Substitutions in a nanobody modelled against a Lysobacter DUF2188 protein

The surface covered by the nanobody comprised several strands and adjoining loops of a DUF2188 domain-containing protein from Lysobacter, and it mixed aromatic and aliphatic side chains with charged ones. All structures were computed, and changes in binding reflected a prediction model's assessment of each interface, not measurement.

Target sequence: MLWYYVAPFVDDKWNILFEDQPRPYVYDSQEEALKAAHEAARSYTKKHKAPSGVRTREGDRWRDDGTYGED

Starting nanobody: QVQLQESGGGLVQPGGSLRLSCAASGTDFKMFYMGWYRQAPGKERELVASIFSSDIAAYAESVEGRFTISRDNVKNTLYLQMNSLKPEDTAMYYCRDELRGSWGQGTQVTVSS

In silico complex, binder last:
């Protein structure tokens, strides 16, 4: 299972981490980062035939926001 | 469990410099995603610098060009070099392991004439 992490960034921005690396784009809101993370996860699962998921920062913890390909 | 310990805070005049250190210890610890936060009295804690496992760093606008975050993977130590310090930089500074959510105890930085 590979996870995309939607995380807070400096100046109230948000980014996405994959395999412990930041992706190059920075988002103005958590909602925008979440939409992009879900698109990336869905595309990953389709291309690689492997499960993926999205997690997002909520307070001091991570929250699971959805998964793909776990059937 | 990761344990984090900050050091290097102190009293400094405006325009001065300080270097903060954050020593990490624990079984199987690796500094994948780390941040420096600060909290002034009566204010919310704010993220001022981040460093990722790729050594890419990001800074809040209020400190960009004055602060430098860095990491020594051999010593498992995170650093914050603070130059051109201003009274507005006065705060308790914390390091954080962003993936595990662990905080250090904090080190006080006071910039006063």

Numbering ran sequentially along each chain, without an antibody numbering scheme. Every substitution was made in the nanobody, and each mutant was compared with the parent sequence, meaning the best design up to that point.

The first mutant, F32K+S54N, altered a CDR1 phenylalanine that grazed target D20 and a CDR2 serine hydrogen-bonded to target Q21. With the pair in place, predicted binding rose, and the mutant became the parent sequence. K32 formed a salt bridge with D20, while N54 packed against Q21. Charge complementarity plausibly helped, although the two effects were not separated.

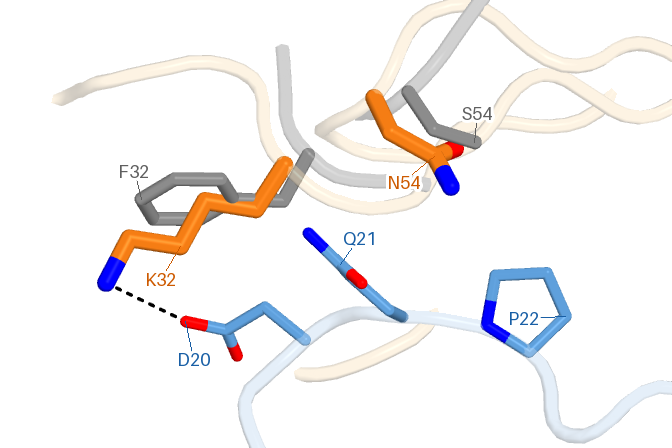
F32K+S54N near target D20, Q21 and P22, with old side chains gray, new ones orange and target residues blue. Each close-up shows one of several predicted models, with close polar atoms joined by dashes; the text follows the consensus of the predictions, so the two can differ.

L99M changed a CDR3 leucine that lay against target W62 and bonded to it through the backbone. When modelled, it appeared to enhance binding greatly, and it was carried forward. Methionine kept both contacts and also reached target Y5, suggesting that a longer, flexible side chain suited these aromatics. Nanobody R96 gained a bond to the target G59 backbone, while E98 lost its salt bridge with target R57.

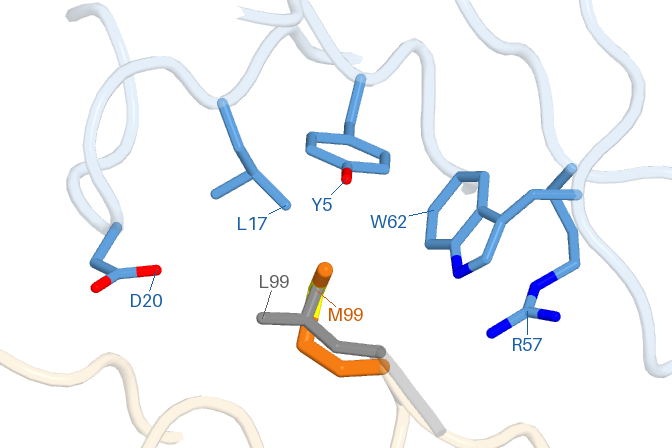
L99M near target Y5, R57 and W62.

Y59N+G101R replaced a CDR2 tyrosine at the fringe of target V10 and D11, and a CDR3 glycine skirting target R57 and D60. For this variant, the predicted strength of binding shrank sharply. N59 remained peripheral, but R101 lay against target R61, a potentially repulsive pairing, and several CDR1 and CDR2 contacts were rearranged.

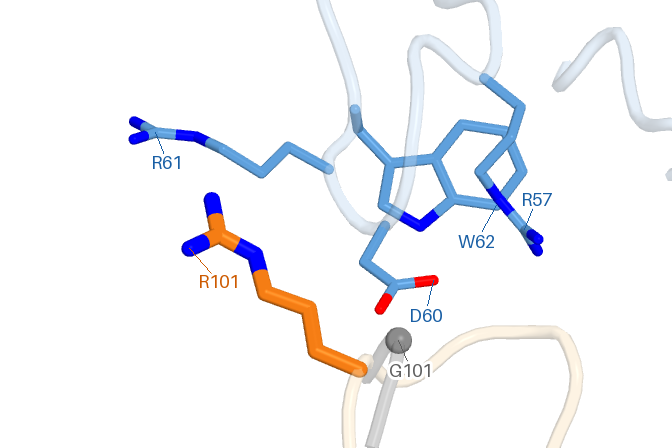
G101R near target R57, D60 and R61.

M99N+G101N exchanged the methionine on target Y5 and W62, together with the same glycine. With both asparagines in place, predicted binding fell steeply. The pose shifted and N99 hardly reached W62, although N101 bonded to the target D60 backbone. Lost nonpolar packing probably contributed.

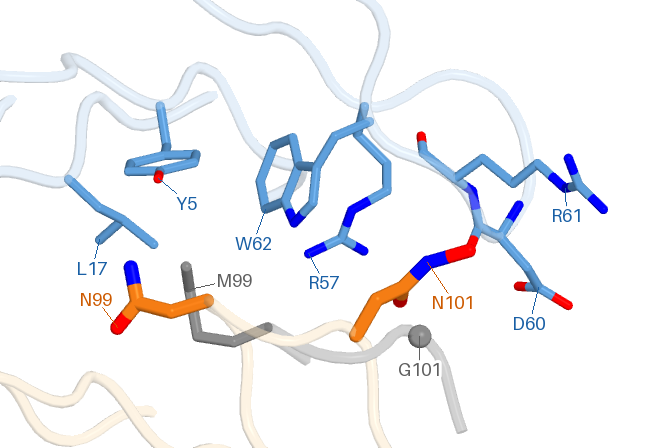
M99N+G101N near target Y5, D60 and W62.

F52I+E98Y altered the CDR2 phenylalanine resting on target F9, L17 and P22, and the CDR3 glutamate whose backbone bonded to target R57. The modelled pair appeared to impair binding severely. No reliable pose emerged, so neither substitution could be singled out.

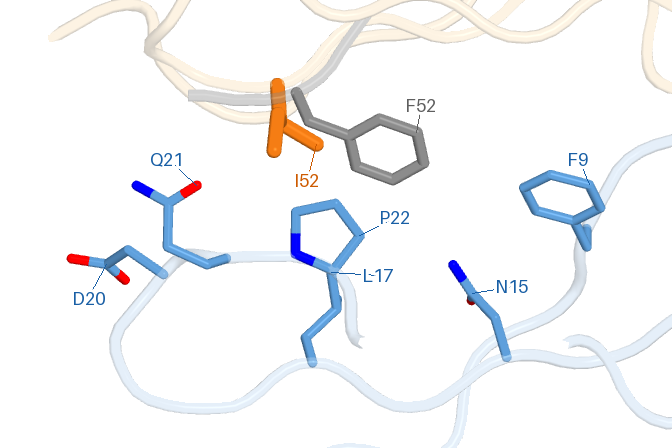
F52I laid onto the earlier pose, near target F9, L17 and P22.

K30R changed a CDR1 lysine with no stable target contact. For this variant, the predicted strength of binding dropped greatly. Arginine made no stable contact either, leaving the result unexplained.

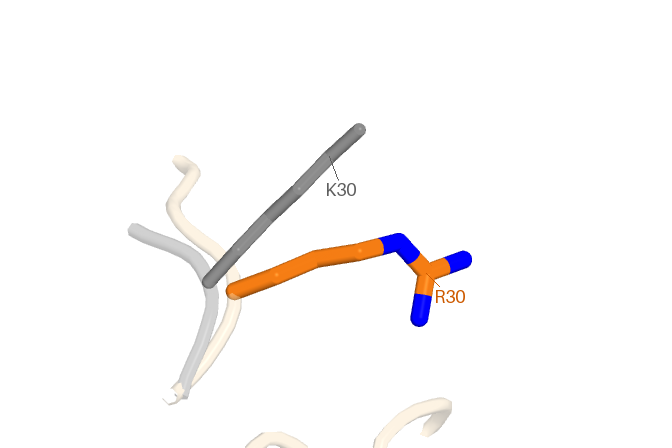
K30R, with no target residue close enough to be drawn.

F52L+A58R replaced two CDR2 residues that both touched target F9. With these in place, predicted binding fell heavily. The complex could not be placed with confidence; losing the ring or crowding F9 with arginine might have been responsible.

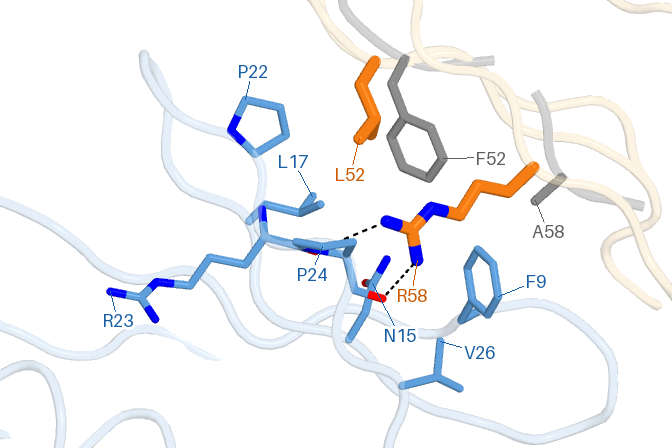
F52L+A58R near target F9, L17 and P22.

K32T+F52N exchanged the lysine paired with target D20 and, again, the phenylalanine on target F9, L17 and P22. In the model, this appeared to weaken binding greatly. The nanobody adopted a different pose, with T32 making no lasting contact and N52 touching target P22 and bonding to the E19 backbone. The salt bridge and aromatic packing had probably helped hold the earlier orientation.

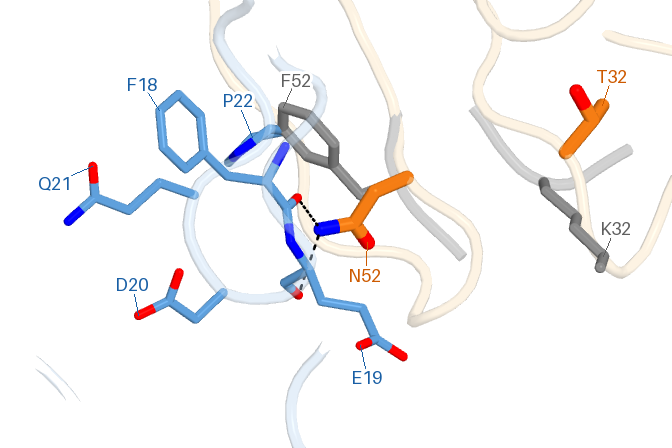
K32T+F52N near target E19, D20 and P22, with the old binder laid onto the new pose.

A58V enlarged the CDR2 alanine lying against target F9. For this variant, the predicted strength of binding shrank markedly. Valine still touched F9, but nanobody F52 no longer did, suggesting that even two extra methyl groups disturbed the local fit.

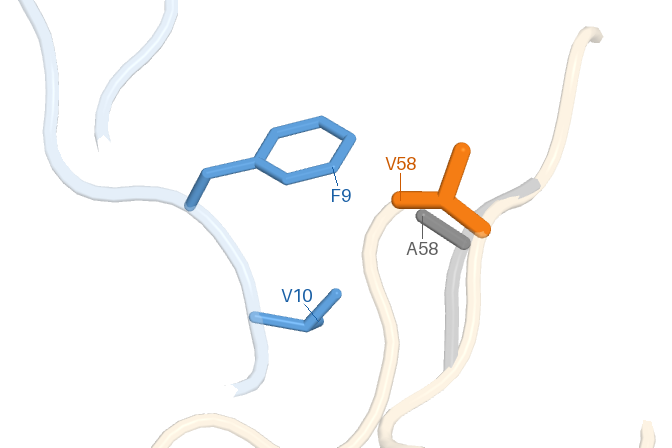
A58V near target F9 and V10.

F52Y+A57T added a hydroxyl to the ring on target F9, L17 and P22 and changed a CDR2 alanine without stable contacts. With the pair in place, predicted binding rose substantially, and this became the parent sequence. Y52 gave up F9, retained L17 and P22, and hydrogen-bonded to target N15. Nanobody I56 now packed on P22, while Y33 lost its bond to the target P8 backbone. Since T57 made no steady contact, the tyrosine was the likelier cause, though it was not tested alone.

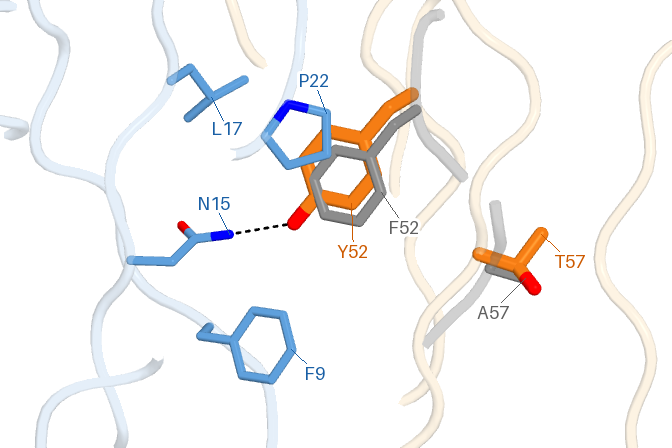
F52Y+A57T near target F9, N15, L17 and P22.

E98A shortened the glutamate that, in this parent sequence, held target R57 by both a backbone bond and a salt bridge. The modelled substitution appeared to impair binding. The backbone bond survived but the salt bridge did not, implying that the negative charge was useful here.

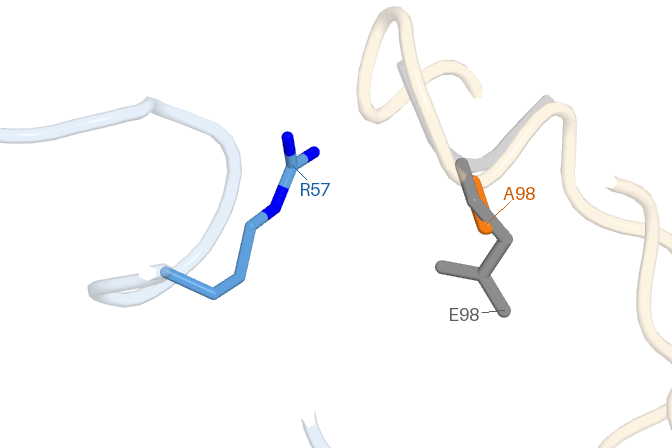
E98A near target R57.

N54D+A58L changed the asparagine against target Q21 and the alanine against target F9. For this variant, the predicted strength of binding declined sharply, and no dependable pose was found. Leucine may have crowded F9, or aspartate may have been unwelcome near target D20.

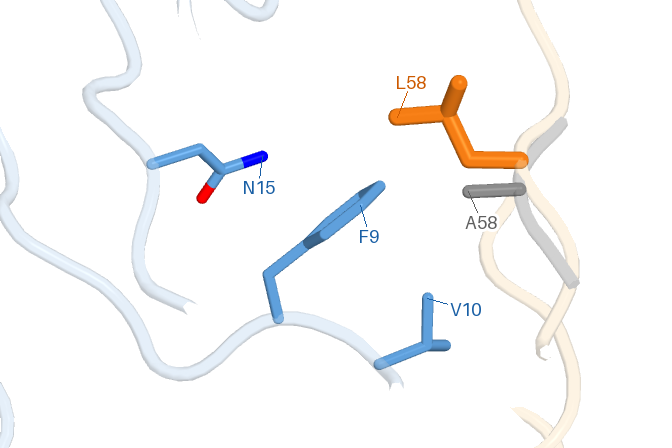
A58L near target F9, V10 and N15.

Y33K+R96N replaced the CDR1 tyrosine on target A7 and L17 and the CDR3 arginine that bound target D60 and the G59 backbone, close to the like-charged R57. With both in place, predicted binding fell. K33 bonded to the target P8 backbone, but N96 had no steady partner. The lost ring packing and the lost salt bridge were both plausible causes.

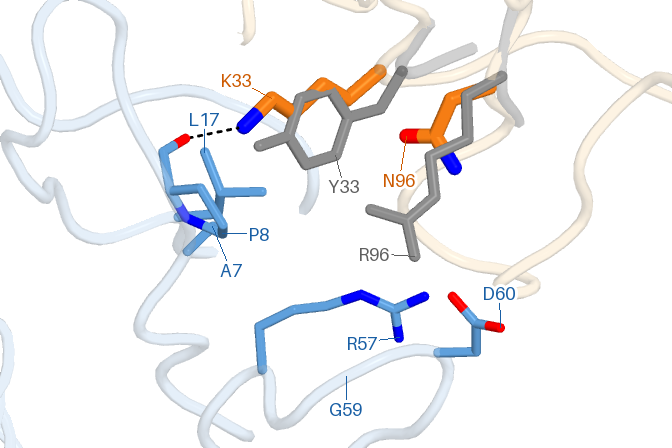
Y33K+R96N near target A7, P8, L17 and D60.

Y33A+I56F altered the same tyrosine and the CDR2 isoleucine on target P22. As modelled, the pair appeared to weaken binding. F56 kept the P22 contact, whereas A33 scarcely reached target L17, again hinting that the ring at position 33 mattered.

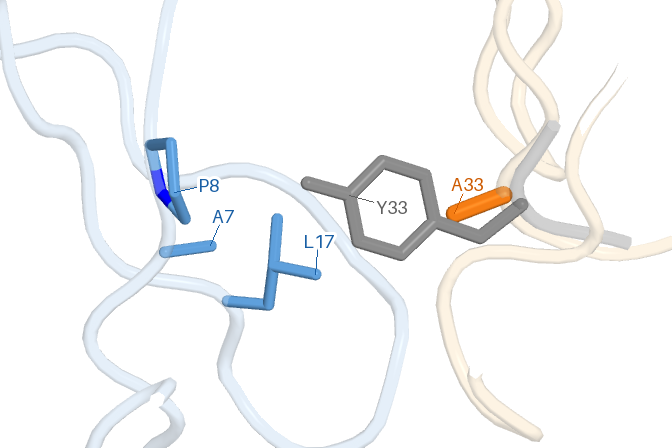
Y33A near target A7, P8 and L17.

I56V trimmed the isoleucine on target P22. For this variant, the predicted strength of binding persisted, and the parent sequence was retained. Valine still met P22, so the extra carbon seemed dispensable.

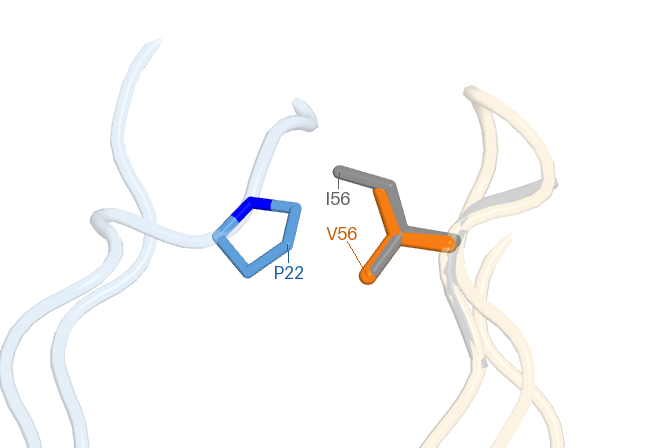
I56V near target P22.

Y59Q replaced the tyrosine at the edge of target V10 and D11. With it in place, predicted binding stayed about level, and it was not adopted. Glutamine was equally peripheral. This tolerance suggested, without proving, that G101R had been the costlier half of Y59N+G101R.

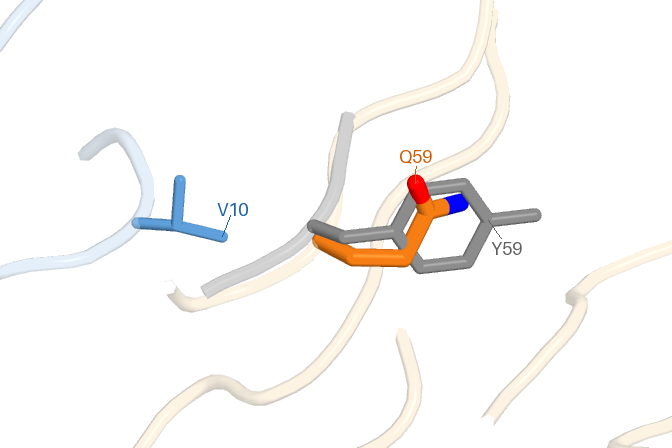
Y59Q near target V10.

A58I+G101K enlarged the alanine on target F9 and the glycine that brushed target D60. The modelled combination appeared to impair binding severely and yielded no credible pose. Both positions had fared poorly with larger residues before, so either could have contributed.

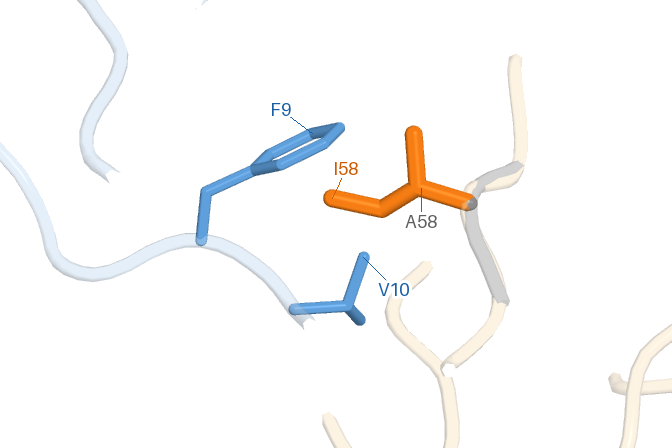
A58I laid onto the earlier pose, near target F9 and V10.

Y52F+N54G removed the hydroxyl bonded to target N15 and the side chain against target Q21. For this variant, the predicted strength of binding shrank greatly. F52 packed on target F9, L17, Q21 and P24 without the N15 bond, and G54 only grazed Q21. The result was consistent with a role for the hydroxyl, but glycine might also have loosened the loop.

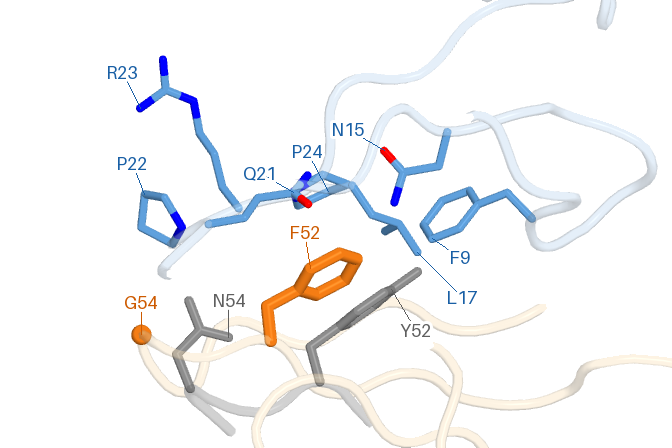
Y52F+N54G near target F9, N15, L17 and Q21.

Y52Q+S53N changed the tyrosine on target N15, L17 and P22 and the CDR2 serine bonded to the target D20 backbone. With these in place, predicted binding fell sharply. Q52 kept only L17, N53 bonded to the target F18 backbone instead, and nanobody K32 paired with target E19. A polar side chain without a ring apparently did not hold the loop in its former place, although N53 might have shared responsibility.

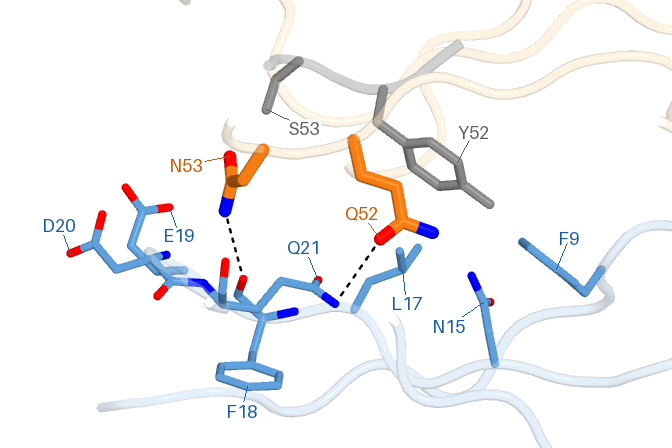
Y52Q+S53N near target N15, L17, F18 and D20.

The best design overall carried F32K+F52Y+S54N+A57T+L99M. Its interface was modelled with confidence, and its predicted binding was far better than that of the starting nanobody.

Final sequence: QVQLQESGGGLVQPGGSLRLSCAASGTDFKMKYMGWYRQAPGKERELVASIYSNDITAYAESVEGRFTISRDNVKNTLYLQMNSLKPEDTAMYYCRDEMRGSWGQGTQVTVSS

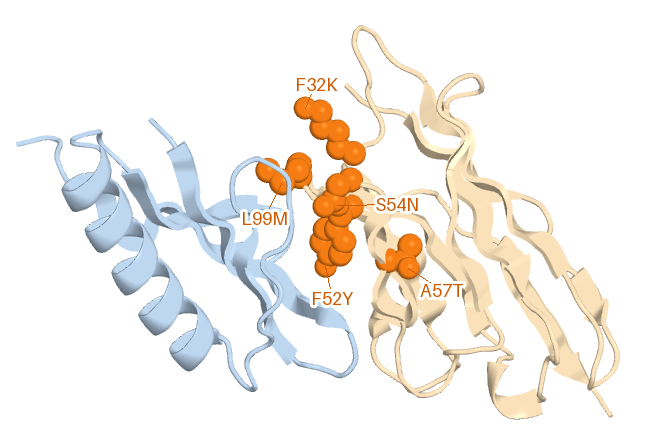
The final complex, with the target pale blue, the nanobody pale orange and the substituted side chains as orange spheres.

Taken together, the predictions favored aromatic residues over the target's nonpolar strand surface: nanobody Y33 on target A7 and L17, and nanobody Y52 on target L17 and P22 with its hydroxyl reaching N15. They favored methionine at position 99 against target Y5 and W62, and complementary charges in CDR3, with nanobody R96 facing target D60 and nanobody E98 facing target R57. Nanobody K32, S53 and N54 suited the loop around target D20 and Q21, although their separate contributions were unresolved. The framework residues L47, E61 and W103 also made contacts but were never varied.

The predictions argued against anything larger than alanine at position 58, beside target F9, and against arginine at position 30, for no evident reason. Mutants that removed the ring at position 33 or 52, or replaced G101, always fared worse, though each carried a second substitution. Valine at position 56 and glutamine at position 59 were tolerated without predicted benefit.